Reading an antibody interface with HkaC

The target is HkaC, a probable excisionase; the sequence used here may be one domain of the protein.

Target sequence: MQNDNHPDSLVDMKFMVRDSGFTSKYFYSQIKAGKLTPPQKFGRASRWPYQNYQNWKNQYLNPEKQKN

The binder is an antibody Fv, and its starting sequence is: VH: EVQLVESGGGLVQPGRSLRLSCAASGFPFENFVMHWVRQVPGKGLEWVSGIDSDDNVAGYVKSVKGRFTISRDNAKNSLYLQMNSLRAEDTALYYCVKLQNLPPPGELPGSWGQGTLVTVSS VL: DIQMTQSPSTLSASVGDRVTITCRASQSISNYLAWYQQKPGKAPKFLIYKATNLSRGTPSRFSGSGDGTEFSLTISSLQPDDFATYYCLEAYSDPYTFGQGTKVEIK

Here is the predicted structure of the unmutated complex.
Amino acid sequence: MQNDNHPDSLVDMKFMVRDSGFTSKYFYSQIKAGKLTPPQKFGRASRWPYQNYQNWKNQYLNPEKQKN
Amino acid sequence: EVQLVESGGGLVQPGRSLRLSCAASGFPFENFVMHWVRQVPGKGLEWVSGIDSDDNVAGYVKSVKGRFTISRDNAKNSLYLQMNSLRAEDTALYYCVKLQNLPPPGELPGSWGQGTLVTVSS
Amino acid sequence: DIQMTQSPSTLSASVGDRVTITCRASQSISNYLAWYQQKPGKAPKFLIYKATNLSRGTPSRFSGSGDGTEFSLTISSLQPDDFATYYCLEAYSDPYTFGQGTKVEIK
Repeated sequence: MQNDNHPDSLVDMKFMVRDSGFTSKYFYSQIKAGKLTPPQKFGRASRWPYQNYQNWKNQYLNPEKQKN
Repeated sequence: EVQLVESGGGLVQPGRSLRLSCAASGFPFENFVMHWVRQVPGKGLEWVSGIDSDDNVAGYVKSVKGRFTISRDNAKNSLYLQMNSLRAEDTALYYCVKLQNLPPPGELPGSWGQGTLVTVSS
Repeated sequence: DIQMTQSPSTLSASVGDRVTITCRASQSISNYLAWYQQKPGKAPKFLIYKATNLSRGTPSRFSGSGDGTEFSLTISSLQPDDFATYYCLEAYSDPYTFGQGTKVEIK
């Protein structure tokens, strides 16, 4: 969407799909599994803070960092 | 290993229909956005269509919109392209494509199939 | 729709040369640009994703740079296996757009 990397910027599902190549259904499974935070809702629109998406991506790329 | 195998191409007359198939293996197909790309022999590449999940979130190049329909069957690890009202300019080699957007181990490498030839001629 | 202008269309070079291919987007595509290599009669092969990241199996002599509207693919020392046609692809906004290609030929 916008090329703004501010931590408080909001991204939508289309952005996360474009950035990752994963399907929207995959991201909803990640929310259900507690690996991605639930979206903020604005009517029917779902939005995530850019930082929350980046945190998900970092955890996905570095899964051992989750251990004790 | 990611493998993509296209089928369903052939020689057809203008105005007719074809359905292309792509069999995918070696990765969790249902988790990834999939694409069709075509190439007129001896010419450049053109992205044709892409599809998110089963809920028909799909994009198309303008020249095929309304005539082509991309779909997928995740239970069969298969991607499809229904091509209606075919025109001579649709003649091309059609590739099934998985893009790469994240580094390993997070994302499997991108892959192209071998292509299936569609010839639209009177 | 986004226009991709790739240059040059044809490039003649010798083994060992440093070669650079450029793609320019008509609007910002952030870093959502990929580079592909294609040899005659073969499917395209991934080289670089997200402008700068080497795909698995891409030799280290290949590098990508750029962000926004201006992107480059560089081969630091051209090898015989590198004579091929190269394409950029913007994967920012559908419909996605390929550059027209650059054929790298023996001088």

The site centres on the loop G21, F22 and T23. It takes in the helical residues on either side, including R18, D19, S20, S24, K25 and Y26, and a later helical stretch with W56, K57, Y60 and L61. Target residues carry no prefix, while binder residues are marked H: for heavy chain and L: for light chain, numbered sequentially along each.

Nothing here has been measured: every structure and outcome comes from a model that predicts structures. Each step makes one or two swaps in the incumbent, the best design up to that point, and is compared with it.

1. H:D54->E makes no appreciable difference to the prediction. The aspartate, in CDR-H2, forms a salt bridge with K25. Glutamate has the same charge on a longer arm, yet finds no lasting partner. Since losing the bridge costs so little, it is probably dispensable, as exposed charge pairs often are. The starting design remains the incumbent.

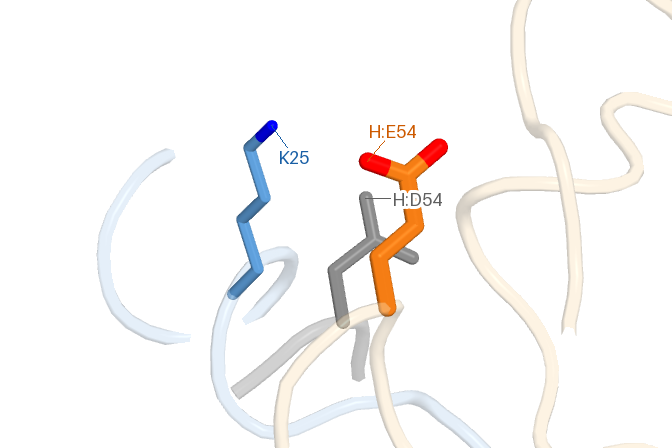
H:D54->E beside K25, with the old side chain in gray, the new one in orange and the target's residues in blue. Dashes in these pictures mark polar contacts in a single prediction; the discussion ignores those that don't recur across predictions.

2. H:N101->K with L:Y92->Q comes out far behind in the prediction. H:N101, in CDR-H3, hydrogen-bonds to the backbone of R18 and lies against S20 and G21. L:Y92, in CDR-L3, rests on R18 and bonds to it through its own backbone. The variant cannot be placed reliably, so its contacts are unknown. A lysine near an arginine and the loss of a ring are both plausible causes, and both swaps are dropped.

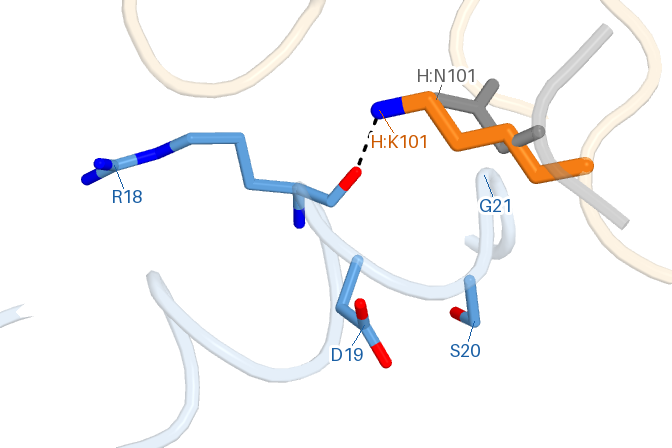
H:N101->K with R18, D19, S20 and G21.

3. L:Y32->I is expected to hurt badly. This CDR-L1 tyrosine lies against R18 and D19 and hydrogen-bonds to D19; with isoleucine, no dependable pose emerges. A short, branched hydrocarbon offers neither a flat face nor a hydroxyl, which likely makes it a poor neighbour for these charged residues. The tyrosine stays.

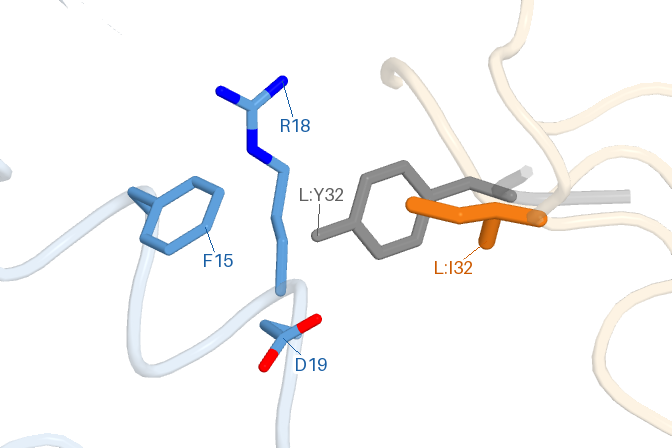
L:Y32->I with F15, R18 and D19.

4. With H:D52->S and L:Y92->K, the modelled interface deteriorates sharply. H:D52, in CDR-H2, touches T23 and hydrogen-bonds to both the backbone and the side chain of S24. Serine may be too short to do the same, while lysine replaces the ring beside R18 with a like charge. The pose becomes uncertain and the blame cannot be divided, so neither swap is kept.

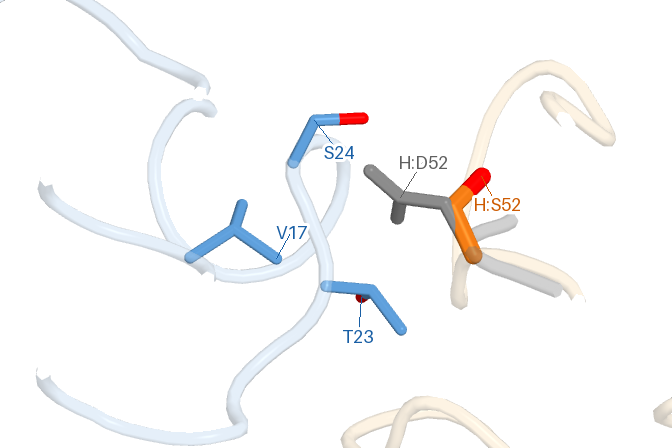
H:D52->S, with the variant laid onto the earlier design's pose, beside V17, T23 and S24.

5. The predicted effect of H:N101->S with H:L102->S is negative. The asparagine engages R18, S20 and G21, and the neighbouring leucine sits against S20, K57 and Y60. Two serines leave this part of CDR-H3 with less reach and less nonpolar surface, which may be why the model settles on no clear pose. The incumbent stands.

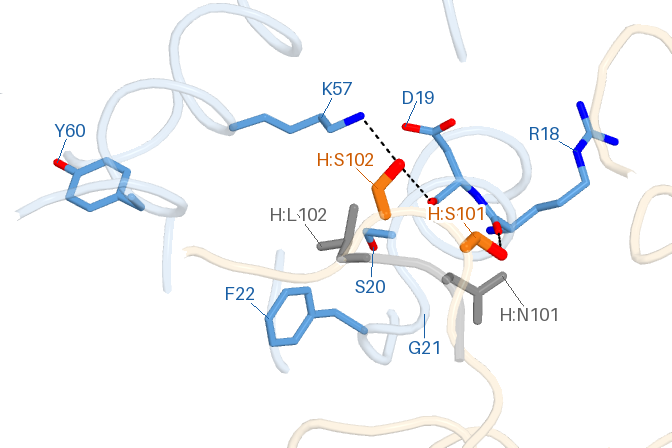
H:N101->S and H:L102->S with R18 to F22, K57 and Y60.

6. L:Y92->L comes out behind in the prediction. The tyrosine's contacts are with R18, and the leucine variant has no trustworthy pose. Because this swap is made alone, it suggests that hydrophobic bulk is not enough here: an aromatic face can lie along an arginine in a way that leucine cannot. The swap is discarded.

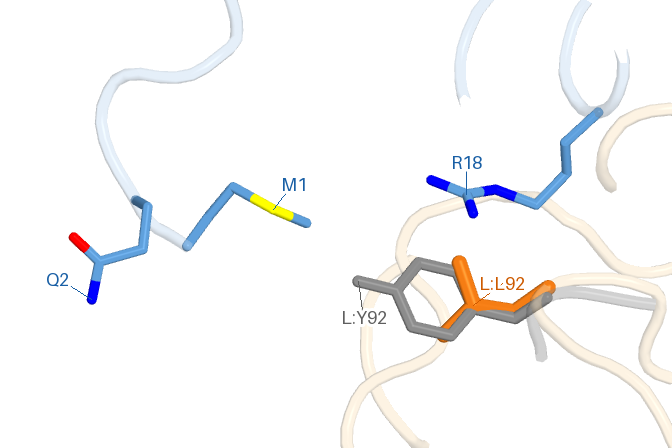
L:Y92->L with M1, Q2 and R18.

7. L:Y92->F leaves the prediction essentially level. Phenylalanine keeps both the packing and the backbone hydrogen bond with R18, and also touches M1. Read alongside the leucine result, this points to the ring as the useful part and the hydroxyl as optional. A tie does not displace the incumbent, so tyrosine remains.

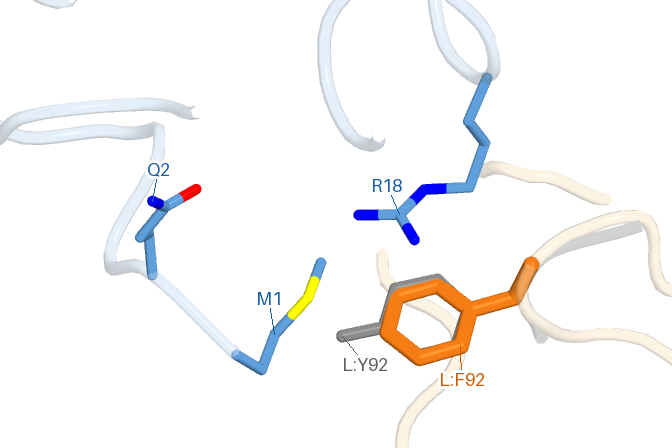
L:Y92->F with M1, Q2 and R18.

8. L:A91->Q is expected to help. This CDR-L3 position only grazes R18, before and after, and the differences appear in the heavy chain. H:E30 gains a hydrogen bond from its backbone to T23, H:Q100 bonds to Y60, and H:N101 pairs backbone to backbone with S20. Meanwhile the H:D54 salt bridge with K25 goes, as does the packing of H:N101 on G21 and H:P103 on L61. The glutamine presumably acts indirectly, perhaps by adjusting how the loops sit. This design becomes the incumbent.

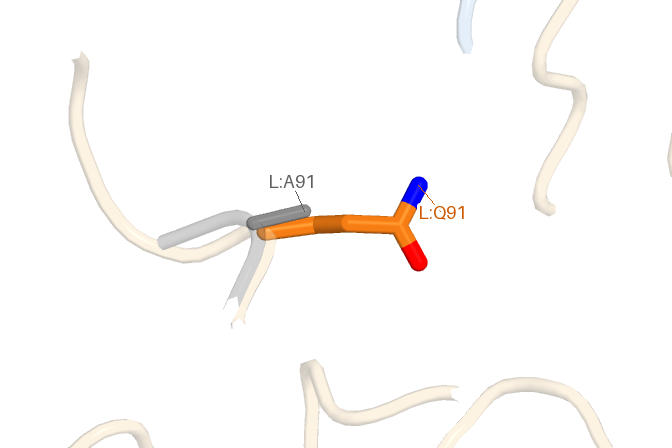
L:A91->Q, with no target residue close enough to be drawn.

9. H:L102->S has a strongly negative predicted effect. In the incumbent, the leucine nestles against S20, W56 and K57. Serine instead hydrogen-bonds to K57 and pairs its backbone with that of D19, while H:N101 loses its hold on S20 and L:Y32 its packing on R18. New hydrogen bonds apparently cannot replace a nonpolar side chain that fills this spot and may steady its neighbours. Leucine is retained.

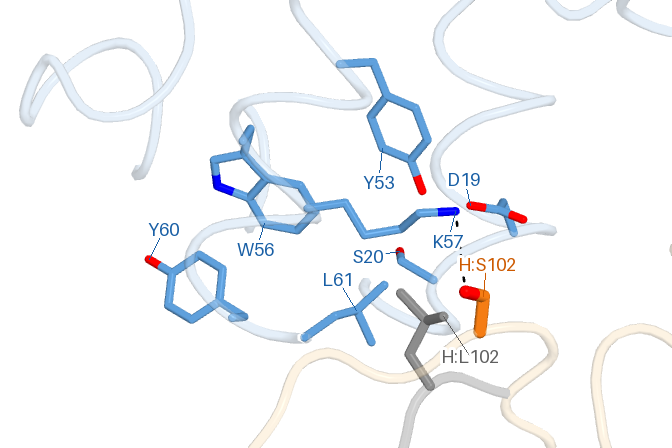
H:L102->S with D19, S20, Y53, W56, K57, Y60 and L61.

10. H:E30->D with H:P103->G falls far behind in the prediction. H:E30, in CDR-H1, bonds to T23 through its backbone, and H:P103, in CDR-H3, merely brushes L61. These modest contacts do not explain why the variant has no reliable pose. Trading rigid proline for flexible glycine could loosen the loop that carries H:L102, but the pair leaves that unproven. Neither is adopted.

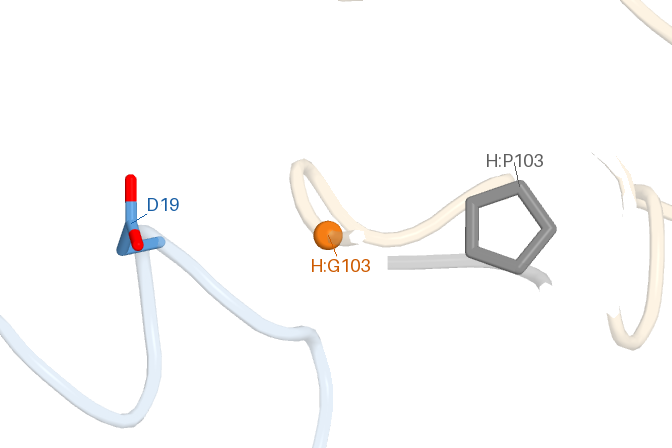
H:P103->G, with the variant laid onto the earlier design's pose, beside D19.

11. Under H:E30->K and L:Y32->F, the modelled interface deteriorates severely. The first swap reverses a charge at a residue whose backbone meets T23. The second keeps the ring that lies against R18 and D19 but removes the hydroxyl available for bonding to D19. Placement is again uncertain. A need for that hydroxyl would fit step 3 too, although the lysine could be responsible here. The incumbent is unchanged.

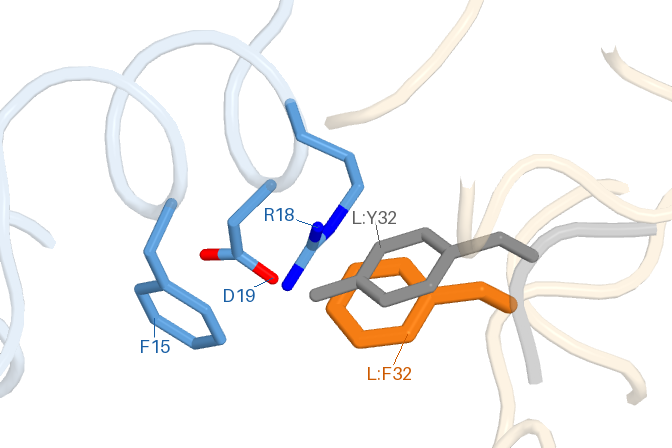
L:Y32->F with F15, R18 and D19.

12. H:N56->S with H:V57->T comes out ahead in the prediction. Neither CDR-H2 position touches the target consistently, before or after, so direct contacts do not account for the gain. The two small hydroxyl-bearing residues might favour a useful shape of the loop that carries H:D52, but neither can be credited alone. Both pass into the new incumbent.

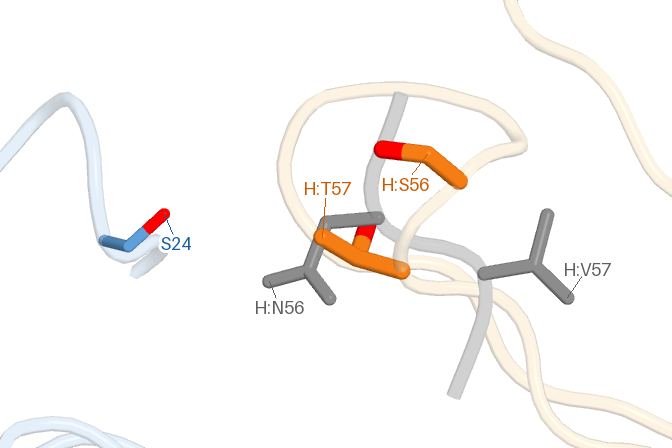
H:N56->S and H:V57->T with S24.

13. H:D52->T with H:L102->N is expected to hurt greatly. The aspartate touches T23 and S24 and hydrogen-bonds to the latter, while the leucine fills the space by S20, W56 and K57. The variant yields no convincing pose. Step 9 makes a polar residue at H:102 a likely culprit, though losing the carboxylate may add to the damage. Both swaps are set aside.

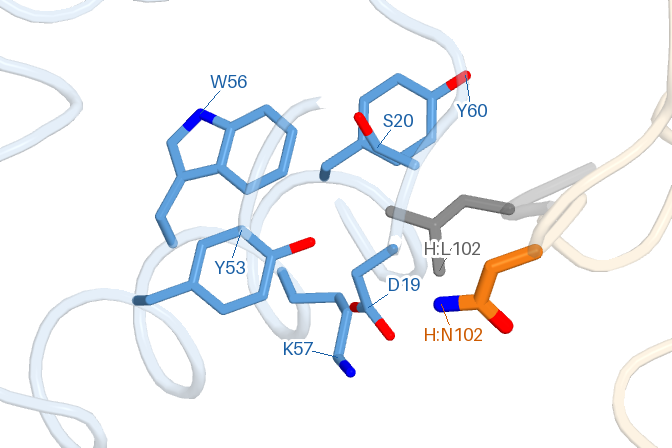
H:L102->N, with the variant laid onto the earlier design's pose, beside D19, S20, Y53, W56, K57 and Y60.

14. With H:N31->I, the modelled interface improves. This CDR-H1 residue lies against F22 and Y26 and pairs backbone to backbone with T23, and isoleucine preserves all of that. The partners are the same, so the gain probably lies in the chemistry: a hydrocarbon side chain suits aromatic neighbours better than a polar amide does. The swap joins the incumbent.

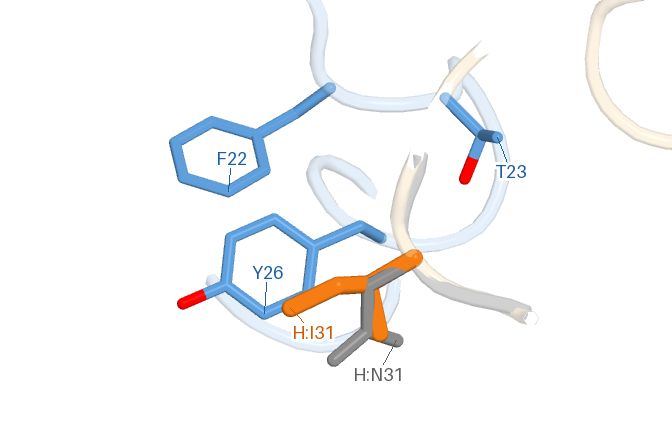
H:N31->I with F22, T23 and Y26.

15. L:Y92->F, now made in this later background, is about neutral in the prediction. The ring still rests on R18, although this time the backbone hydrogen bond is lost. That supports the reading that aromatic packing is what matters at this position. The incumbent keeps its tyrosine.

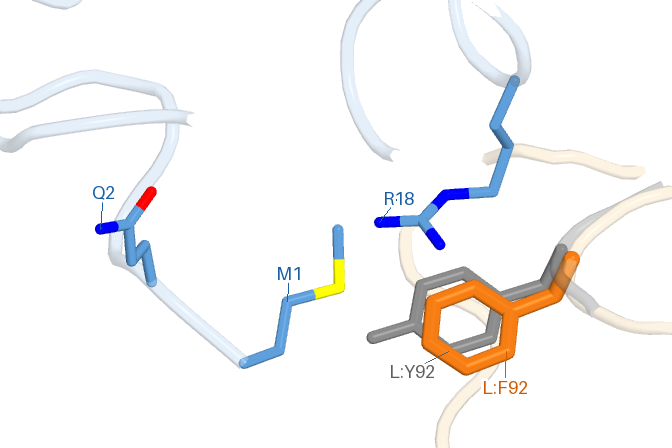
L:Y92->F in the later background, with M1, Q2 and R18.

The best design overall is the incumbent from step 14, carrying L:A91->Q, H:N56->S, H:V57->T and H:N31->I. It comes out far ahead of the start in the prediction, and its interface is modelled with confidence.

Final sequence: VH: EVQLVESGGGLVQPGRSLRLSCAASGFPFEIFVMHWVRQVPGKGLEWVSGIDSDDSTAGYVKSVKGRFTISRDNAKNSLYLQMNSLRAEDTALYYCVKLQNLPPPGELPGSWGQGTLVTVSS VL: DIQMTQSPSTLSASVGDRVTITCRASQSISNYLAWYQQKPGKAPKFLIYKATNLSRGTPSRFSGSGDGTEFSLTISSLQPDDFATYYCLEQYSDPYTFGQGTKVEIK

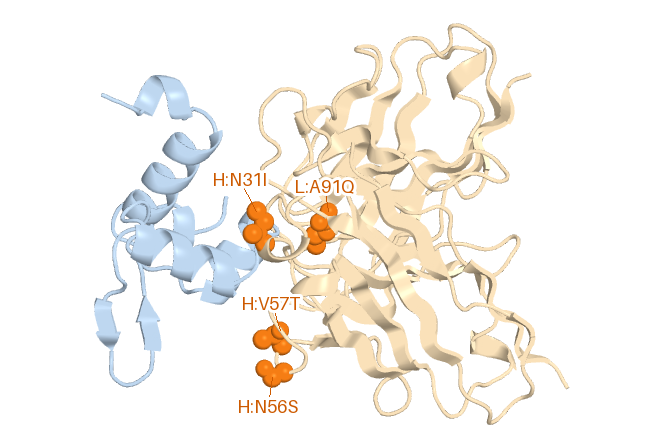
The whole final complex, with the target in pale blue, the binder in pale orange and the side chains that differ from the start as orange spheres.

What does HkaC want from a binder? The predictions favour nonpolar side chains in two places: isoleucine at H:31 against F22 and Y26, next to H:F32 on F22, and leucine at H:102 against S20, W56 and K57. Around R18 and D19 they favour rings, with tyrosine at L:32 and either tyrosine or phenylalanine at L:92. L:K50 also forms a salt bridge with D19, though no step tests it.

Hydrogen bonds complete the modelled interface, from the backbones of H:I31 and H:V33 to the central loop, from H:D52 to S24, and from H:N101 to R18 and S20. Keeping H:D52 and H:N101 is prudent, although each is changed only in company with another swap. At or beyond the edge of the contact, the predictions favour glutamine at L:91 and the serine and threonine pair at H:56 and H:57, and place little value on the salt bridge to K25. They argue against polar residues at H:102, against aliphatic replacements for the rings beside R18 and, less certainly, against glycine in place of H:P103.